The starting design was an antibody Fv directed at an RNase H1/viroplasmin domain-containing protein from Bacillota. All structures and binding effects described here came from computation, and none from experiment.

Target sequence: MAKKKIYAVRKGHKTGLFYTWDECKKAVHGYSGAEYKGFLTKEEAEAFLNIGAAKIITNKNSSRQQLV

Starting design: VH: EVQLQQSGAEIVRSGASVKLSCAASGFNVYDNYVHWVKQRPEQGLEWIGWILASYGRIAYAPKFQGKATMTADTSSNTAYLQLSRLTSEDTAVYFCNGTFDDDDGELFSYWGQGTTLTVSS VL: DVLMTQTPLSLPVSLGDQASISCRSSQSLVQNDDHIFLEWYLQKPGQSPKLLIYKASNRASGVPDRFSGSGSGTDFTLKISRVEAEDLGVYYCFQDLHIPATFGGGTKLEIK

Computed backbone of the complex, before any changes:
């Protein structure tokens, strides 16, 4: 069934939002201590990225770090 | 249609090196995991490693570090497995395996036909 | 390394029987309480392996519904509800969460 998830990665090889499991898997696979979760809505995924006072990453120079 | 076409059977002397190929069509070697798997006669499957060229990442099973070298050539869409310092223990069939997850999260796992390597003394 | 233990090593059956194959991993194959990194492959005699089940319970495209997978964490089961002659071969569980990725030792399904 079409339960398409949006993945939020806080810790991985790459961080931010990923719109497929394939992209998310590449970002977290083999990363010790990876933190990520799939959500049904973008709003939930963005909120997860903000846990710990981090802000949604907006394509600035912090490609692998969460914004505060 | 995805196809992983592996190079032909090899007979190689002990102590030499060999480079096996896995040419892909309908599957992008640069963007996706390519695994290599060894199977000795009458034995199970043994994972050698994977390469994810787009991330510049390679993983080897500890047994194959120093024995195996995996590479990918984007221009020919071909993955390679080089085996060095061959011994009789390297006599096996070697498979390449490409994996891809679609937008719905379904896993596709494509296998080459296998390449038989025989190491002669 | 994650040890993948399959039982039984050999499984003789009659056509039409149910078959059940166990795979146990030395570490959890669940990441972030969400994804299960357990796959089942069948290698028929003289062929390359083929994917049957991914994420422990999802049938791959084209796999008959007589195949079902179950389990989570470290204990997994593959069932074949009515064995057919084309099901002969060696079944492998495979994990690709932990590096190195590892296969189980295999279970040979044989017709009596």
């Amino acid at each position: 069934m079409a339960k398409k998830k949006i993945y939020a990665v806080r810790k991985g090889h790459k961080t931010g939002l990923f719109y497929t499991w394939d992209e998310c898997k590449k970002a977290v696979h083999g990363y010790s201590g990876a933190e990520y979760k799939g959500f049904l809505t973008k709003e939930e995924a963005e909120a997860f990225l903000n846990i710990g006072a981090a802000k949604i990453i907006t394509n600035k120079n912090s490609s692998r770090q969460q914004l505060v | 249609e995805v196809q992983l076409q592996q190079s032909g059977a090899e007979i190689v002397r002990s102590g030499a090196s060999v480079k096996l190929s896995c040419a892909a069509s309908g599957f992008n070697v640069y963007d996706n995991y390519v695994h290599w798997v060894k199977q000795r006669p009458e034995q199970g499957l043994e994972w050698i490693g994977w390469i994810l060229a787009s991330y510049g990442r390679i993983a080897y099973a500890p047994k194959f570090q120093g024995k195996a070298t995996m590479t990918a050539d984007t221009s020919s869409n071909t993955a390679y497995l080089q085996l060095s310092r061959l011994t009789s223990e390297d006599t096996a069939v070697y498979f390449c395996n490409g994996t891809f997850d679609d937008d719905d999260g379904e896993l596709f796992s494509y296998w080459g036909q296998g390449t038989t390597l025989t190491v002669s003394s | 390394d994650v040890l993948m233990t399959q039982t039984p090593l050999s499984l003789p059956v009659s056509l039409g029987d149910q078959a059940s194959i166990s795979c146990r991993s030395s570490q959890s194959l669940v990441q972030n309480d969400d994804h299960i990194f357990l796959e089942w492959y069948l290698q028929k005699p003289g062929q390359s392996p083929k994917l049957l089940i991914y994420k422990a319970s999802n049938r791959a495209s084209g796999v008959p519904d007589r195949f079902s997978g179950s389990g989570s964490g470290t204990d997994f089961t593959l069932k074949i509800s009515r064995v057919e002659a084309e099901d002969l071969g060696v079944y492998y569980c495979f994990q690709d969460l932990h590096i190195p990725a590892t296969f189980g030792g295999g279970t040979k399904l044989e017709i009596k």

Residues are numbered sequentially along each chain, not by an antibody scheme. In the starting model, heavy-chain Tyr33 and Trp50 and light-chain Asp96 gathered around target His29. Heavy-chain Asp31, Leu52 and Tyr55 met target Lys26, while heavy-chain Tyr55 and Arg57 reached the loop at target His13.

Heavy-chain Asp101 lay against the target helix bearing Trp21, Asp22 and Lys25, and light-chain His35 and Phe37 also rested on that tryptophan. Light-chain Gln31 and Asn32 held target Tyr36, light-chain Asp34 paired with target Lys5, and light-chain Ile99 touched target Gly30.

## Heavy-chain Asp103 to Glu

In the mutant carrying heavy-chain Asp103 to Glu, predicted target binding was preserved. This CDR-H3 aspartate had only grazed target Lys4 and Thr20, and the glutamate grazed Thr20 alone. Lengthening a peripheral side chain without changing its charge apparently mattered little, and the starting design remained the running best.

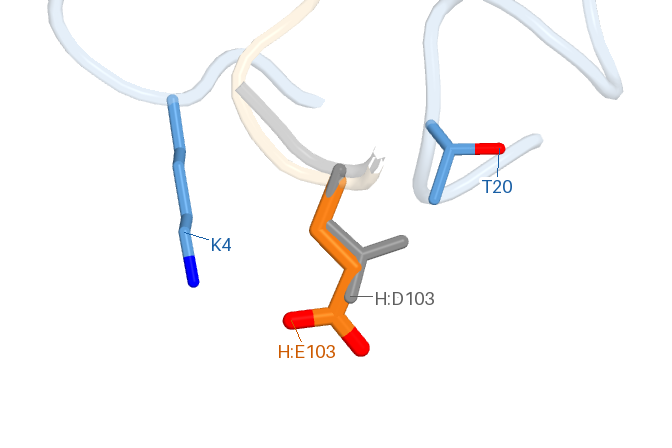
Heavy-chain Asp103 to Glu, with the old side chain in gray, the new one in orange, and target Lys4 and Thr20 in blue. In every panel, a dashed line is a polar contact in that particular model; the text goes by what most predictions agree on, which may be fewer bonds.

## Light-chain Leu97 to Ile

With light-chain Leu97 to Ile swapped in, the Fv was predicted to bind much like the running best. Both isomers only brushed target His29 from CDR-L3. Neighboring light-chain Asp96 lost its side-chain hydrogen bond to that histidine at no evident cost. The mutation was not kept.

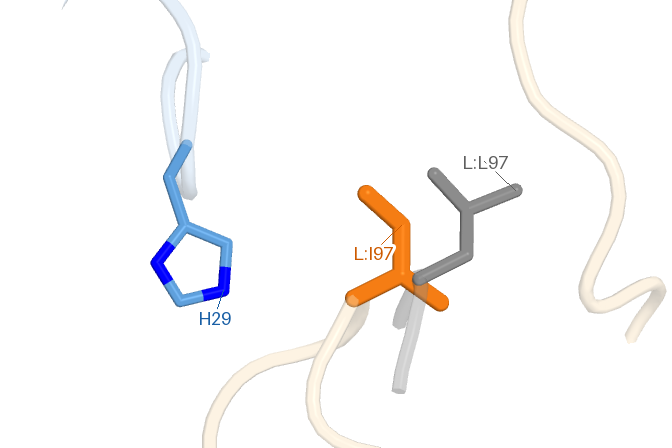
Light-chain Leu97 to Ile beside target His29.

## Heavy-chain Phe100 to Asn with light-chain Asp34 to Glu

For the variant combining heavy-chain Phe100 to Asn and light-chain Asp34 to Glu, predicted affinity rose relative to the running best. Heavy-chain position 100, in CDR-H3, made only glancing contact with target Asp22 before and after.

In CDR-L1, the glutamate gave up the aspartate's salt bridge to target Lys5, lay along target Tyr36 and Lys37, and hydrogen-bonded to the backbone of target Gly38. Light-chain Asn32 also gained a hydrogen bond to the backbone of target Ala34. The longer side chain may have reached this strand more easily, but the mutations came together, so neither could be credited alone. Both were carried forward.

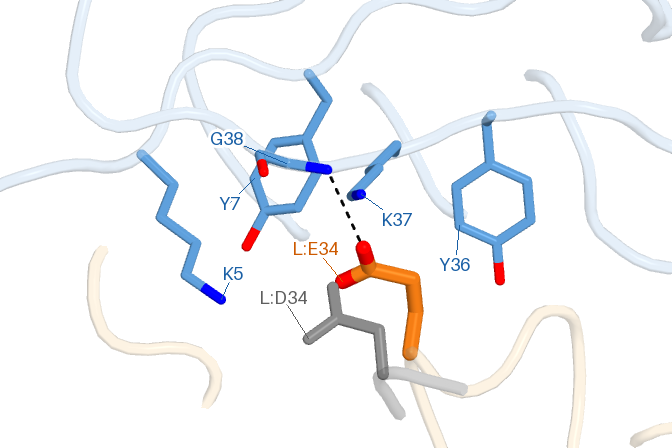
Light-chain Asp34 to Glu with target Lys5, Tyr7, Tyr36, Lys37 and Gly38.

## Heavy-chain Asp104 to Val

The heavy-chain Asp104 to Val mutation left computed affinity essentially intact. In CDR-H3, the valine settled against target Ala2, which the aspartate had scarcely reached, and heavy-chain Asp103 made closer contact with target Thr20. These additions at the rim seemed to be worth little, and the running best stood.

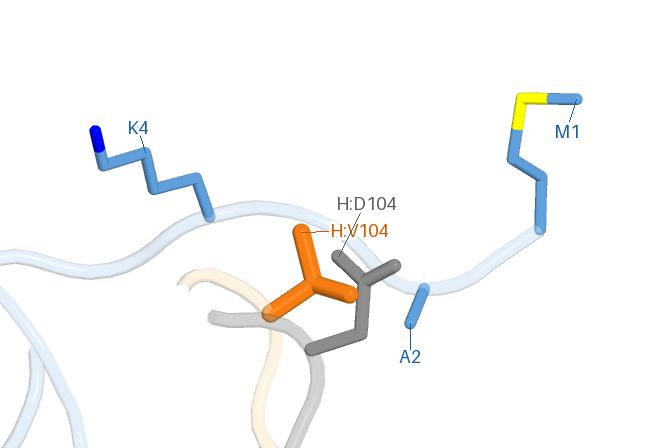
Heavy-chain Asp104 to Val near target Met1, Ala2 and Lys4.

## Heavy-chain Asp101 to Lys

Next to the running best, the heavy-chain Asp101 to Lys variant was predicted to bind far worse. The CDR-H3 aspartate had rested against target Trp21 and Asp22, made a backbone hydrogen bond to Asp22, and formed a salt bridge with target Lys25. Lysine retained only the packing against Asp22.

Light-chain Asn32 and Glu34 also lost contacts along target residues 34 to 37. New contacts from light-chain His35 to target Tyr7 and from light-chain Asp96 to target Lys25 did not compensate. Reversing the charge removed a repulsion from target Asp22, but probably created another with Lys25 while leaving Trp21 less covered. The mutation was dropped.

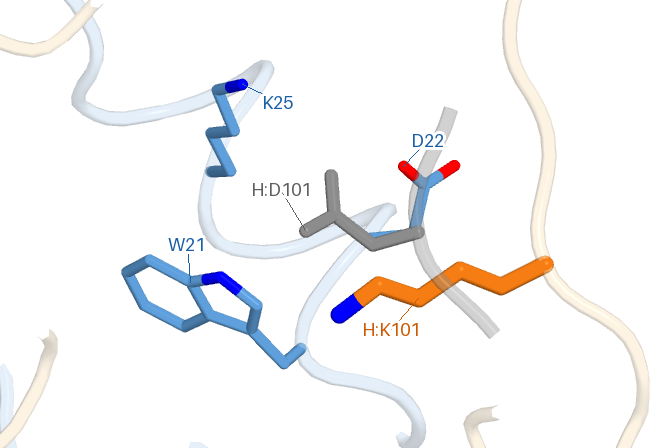
Heavy-chain Asp101 to Lys with target Trp21, Asp22 and Lys25.

## Light-chain Phe37 to Glu

In the light-chain Phe37 to Glu mutant, modelled target binding held about steady. The CDR-L1 phenyl ring had lain against target Trp21 and His29, whereas glutamate only skimmed Trp21. Light-chain Asn32 lost its bond to target Ala34, and light-chain Glu34 slipped off target Tyr36 and Lys37, while light-chain Ile99 gained contact with target Gly30. The contacts did not explain why these losses cost so little. Phenylalanine stayed in the running best.

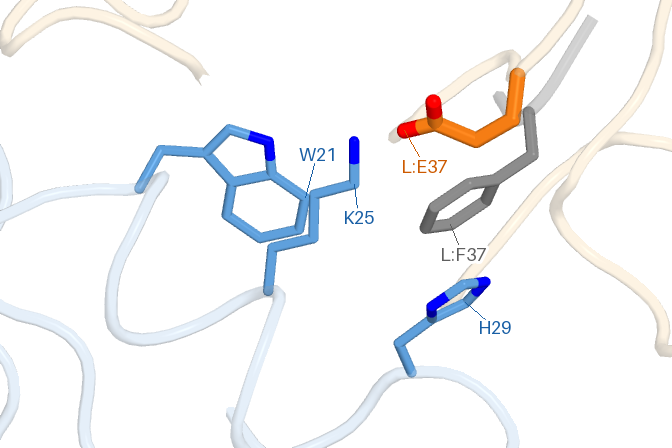
Light-chain Phe37 to Glu with target Trp21, Lys25 and His29.

## Light-chain Asp96 to Thr

Swapping in light-chain Asp96 to Thr gave a weaker predicted binder. The CDR-L3 aspartate had hydrogen-bonded to target His29 through both backbone and side chain, and threonine kept only the backbone bond. A plausible reading was that the short, branched side chain gave up a polar contact and supplied nothing in its place. Aspartate was retained.

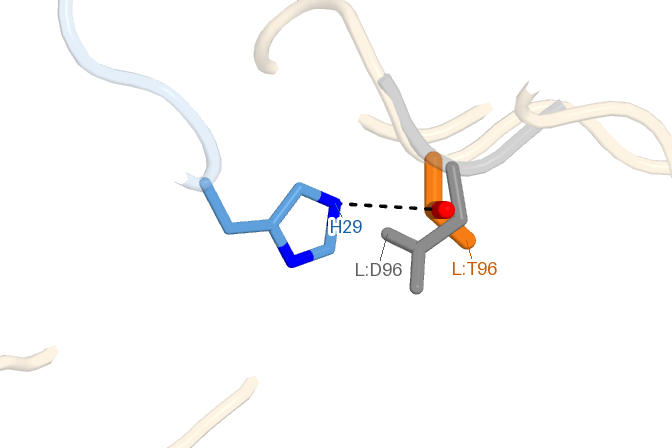
Light-chain Asp96 to Thr beside target His29.

## Heavy-chain Tyr33 to Phe

For the heavy-chain Tyr33 to Phe variant, computed affinity climbed above that of the running best. Removing the hydroxyl cost this CDR-H1 residue its hydrogen bond to target His29, but the ring stayed against the histidine and now also met target Lys26.

Light-chain Asp96 and Ile99 gained packing against target His29 and Gly30, respectively. Meanwhile, heavy-chain Arg57 lost its bond to the target His29 backbone, and light-chain Glu34 left target Tyr36. A buried hydroxyl must repay the cost of shedding water, and the plain ring may simply have fitted this spot more comfortably. This mutant became the running best.

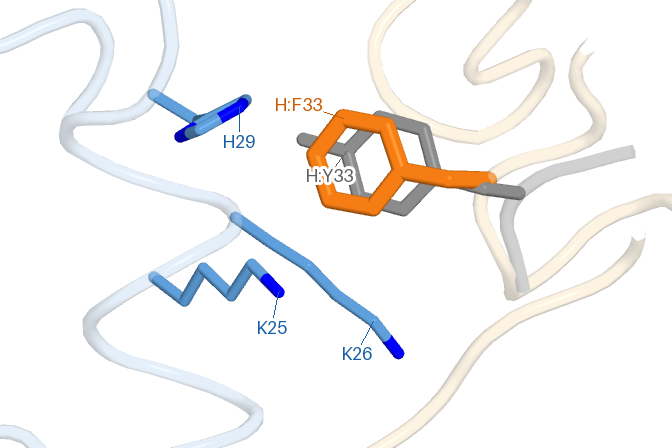
Heavy-chain Tyr33 to Phe with target Lys25, Lys26 and His29.

## Light-chain Phe37 to Tyr

The light-chain Phe37 to Tyr mutation compromised predicted affinity. Tyrosine kept the ring's contact with target His29 but lost that with target Trp21. Since glutamate had been tolerated here in an earlier background, neither polarity nor lost packing was a sufficient explanation. The extra length of the rigid side chain may have been awkward to accommodate. The mutation was discarded.

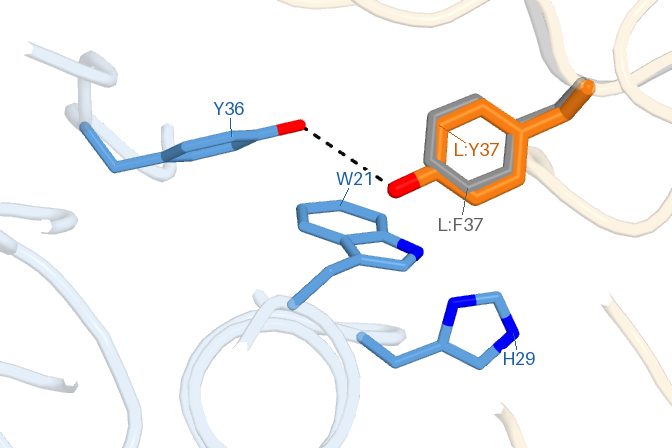
Light-chain Phe37 to Tyr with target Trp21, His29 and Tyr36.

## Heavy-chain Asn32 to Phe

Compared with the running best, the heavy-chain Asn32 to Phe variant bound worse in the model. The CDR-H1 asparagine had lightly touched target Asp22 and Lys26, while phenylalanine found no lasting contact. Heavy-chain Asp101 lost its backbone hydrogen bond to target Asp22, although heavy-chain Asn100 bonded to target Lys26 and light-chain Glu34 paired with target Lys5. The bulky ring may have disturbed the adjacent CDR-H3, and it was not carried forward.

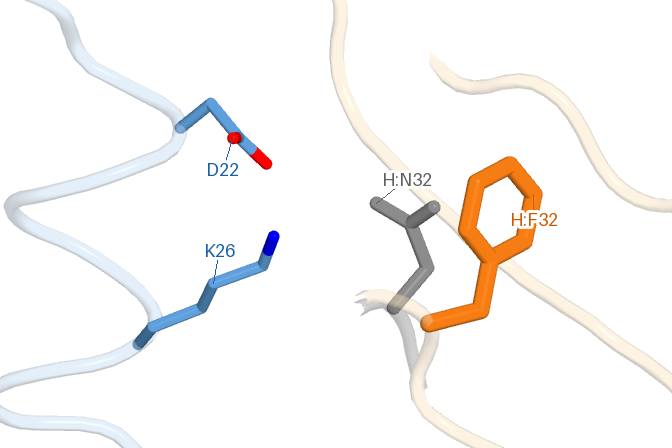
Heavy-chain Asn32 to Phe near target Asp22 and Lys26.

## Light-chain Asn32 to Arg with Phe37 to Leu

In the mutant pairing light-chain Asn32 to Arg with light-chain Phe37 to Leu, predicted target binding was diminished. Arginine reproduced the asparagine's hydrogen bond to the target Ala34 backbone and its contact with target Tyr36. Leucine held neither target Trp21 nor His29, and light-chain His35 also came away from Trp21. Heavy-chain Arg57 regained its bond to the target His29 backbone.

Looser CDR-L1 packing around the tryptophan was one possible cause, but an effect of the added positive charge could not be excluded. Neither mutation was kept.

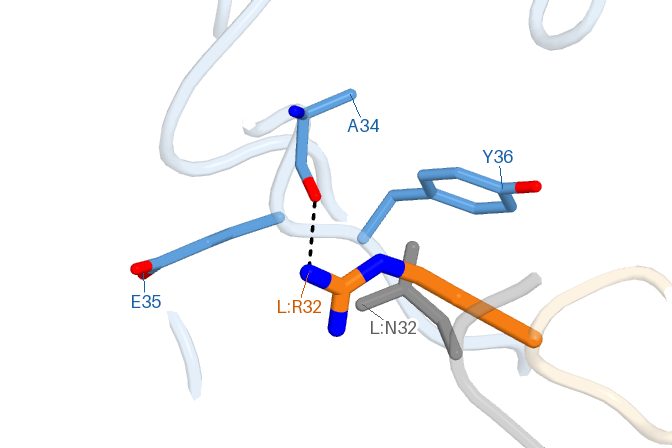
Light-chain Asn32 to Arg with target Ala34, Glu35 and Tyr36.

## Heavy-chain Gly105 to Asp

With heavy-chain Gly105 to Asp swapped in, expected binding ended up about the same as for the running best. The aspartate leaned on target Trp21, which the CDR-H3 glycine had hardly touched, while light-chain Asp96 lost its packing against target His29. The gain and loss may have offset each other, and glycine stayed.

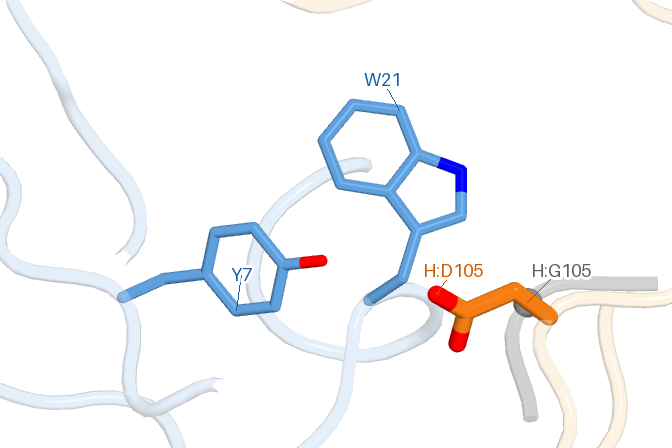
Heavy-chain Gly105 to Asp near target Tyr7 and Trp21.

## Heavy-chain Asp101 to Ile with light-chain Asp96 to Ile

For the variant with heavy-chain Asp101 to Ile and light-chain Asp96 to Ile, predicted affinity fell far below that of the running best. The heavy-chain isoleucine kept the packing against target Trp21 and Asp22 and the backbone bond to Asp22. It lost the salt bridge to target Lys25 and a hydrogen bond that the aspartate had by then formed with Trp21.

The light-chain isoleucine kept its packing and backbone bond to target His29 but lacked the side-chain bond, and light-chain Phe37 lost touch with that histidine. Beta-branched side chains may have fitted poorly as replacements for these polar contacts, though the penalty could not be divided between the sites. Both mutations were dropped.

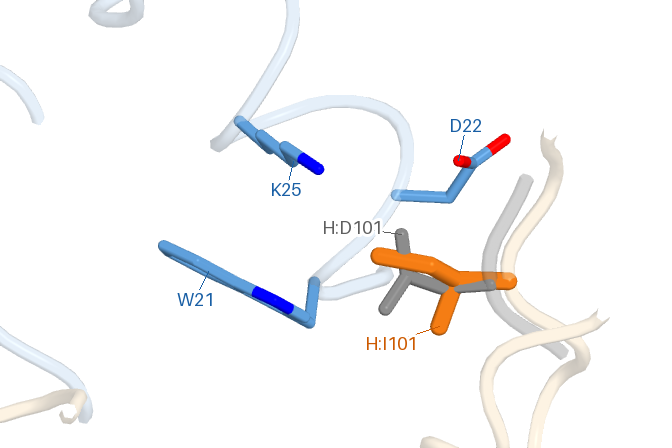
Heavy-chain Asp101 to Ile with target Trp21, Asp22 and Lys25.

## Light-chain Asp96 to Leu

The light-chain Asp96 to Leu mutation spared computed affinity. Leucine lost the side-chain hydrogen bond to target His29 but kept the backbone bond and stayed snug against the histidine. Light-chain Glu34 picked up target Lys5 and Tyr36, while light-chain Ile99 left target Gly30.

The side-chain bond therefore seemed dispensable, perhaps because leucine offered packing that threonine had not, although those mutants had different backgrounds. The running best kept aspartate.

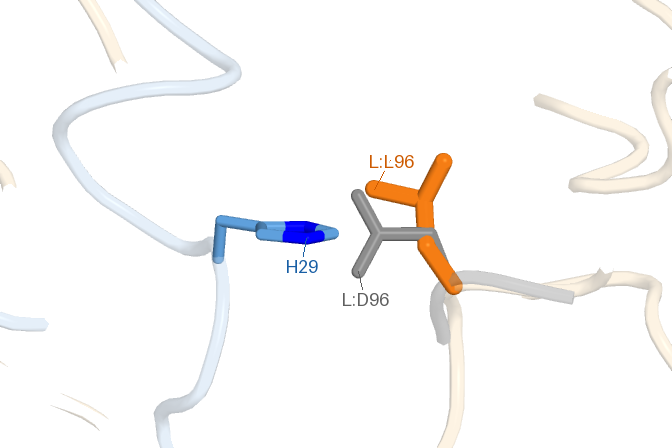
Light-chain Asp96 to Leu beside target His29.

## Heavy-chain Asp101 to Tyr

Next to the running best, the heavy-chain Asp101 to Tyr variant was predicted to bind better. Tyrosine gave up the salt bridge to target Lys25 and the hydrogen bond to target Trp21, but spread across Trp21, Asp22 and Lys25 and kept the backbone bond to Asp22. Light-chain His35 now hydrogen-bonded to target Trp21, and light-chain Glu34 engaged target Lys5 and Tyr36. Light-chain Asp96 and Ile99 lost packing against target His29 and Gly30.

A broad, neutral ring probably suited a patch where either charge would meet a like one. Isoleucine had also been neutral, but it had not covered target Lys25 and had come with a second mutation. The tyrosine mutant became the running best.

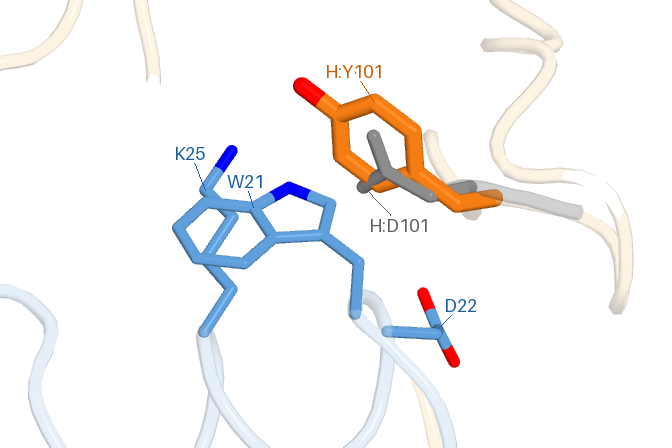
Heavy-chain Asp101 to Tyr with target Trp21, Asp22 and Lys25.

## Light-chain Glu34 to Asp

In the mutant returning light-chain Glu34 to Asp, predicted target binding was maintained. Aspartate kept the salt bridge to target Lys5 but lost the contacts with target Tyr36, Lys37 and Gly38, and light-chain Asn32 lost its bond to target Ala34. Those contacts thus appeared to add little in this background. Heavy-chain Phe100 to Asn might have contributed to the earlier joint gain, but it was never tested alone. Glutamate was retained.

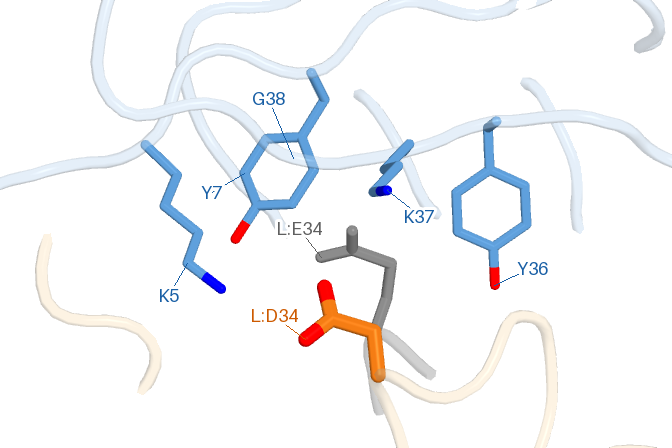
Light-chain Glu34 to Asp with target Lys5, Tyr7, Tyr36, Lys37 and Gly38.

## The overall best and what the target favored

The overall best carried heavy-chain Tyr33 to Phe, Phe100 to Asn and Asp101 to Tyr, together with light-chain Asp34 to Glu. It was predicted to bind far better than the starting design, and its interface was modelled with confidence.

Final design: VH: EVQLQQSGAEIVRSGASVKLSCAASGFNVYDNFVHWVKQRPEQGLEWIGWILASYGRIAYAPKFQGKATMTADTSSNTAYLQLSRLTSEDTAVYFCNGTNYDDDGELFSYWGQGTTLTVSS VL: DVLMTQTPLSLPVSLGDQASISCRSSQSLVQNDEHIFLEWYLQKPGQSPKLLIYKASNRASGVPDRFSGSGSGTDFTLKISRVEAEDLGVYYCFQDLHIPATFGGGTKLEIK

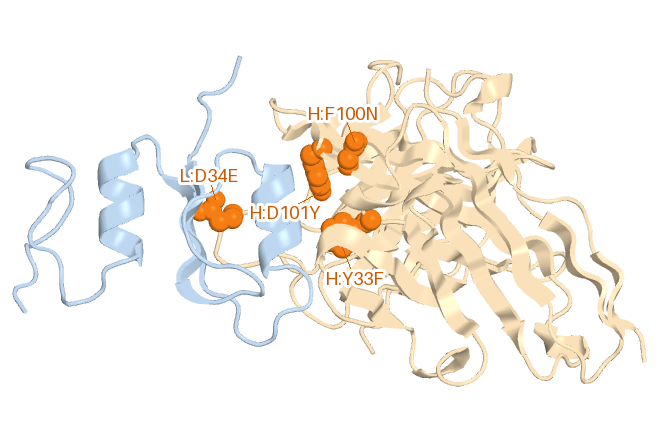
The whole final complex, with the target in pale blue, the binder in pale orange, and side chains that differ from the start as orange spheres.

The predictions favored aromatic coverage of the target from Trp21 to His29. The clearest preferences were tyrosine at heavy-chain 101, across target Trp21, Asp22 and Lys25, and phenylalanine at heavy-chain 33, against target Lys25, Lys26 and His29. Heavy-chain Asp31, Trp50, Leu52, Tyr55 and Arg57 and light-chain Gln31 and His35 also carried the interface, but were never varied. Light-chain Asn32 held target Ala34 and Tyr36 and was never changed alone.

At light-chain 37, the models supported phenylalanine against target Trp21 and His29, although glutamate was tolerated. Light-chain 96 accepted aspartate or leucine beside target His29, and light-chain 34 accepted either acidic residue near target Lys5. The mutations tried at heavy-chain 103 to 105 and light-chain 97 made little predicted difference.

The predictions argued most strongly against lysine at heavy-chain 101 and against isoleucines placed together there and at light-chain 96. They also disfavored phenylalanine at heavy-chain 32, threonine at light-chain 96, tyrosine at light-chain 37, and the combination of light-chain Arg32 and Leu37.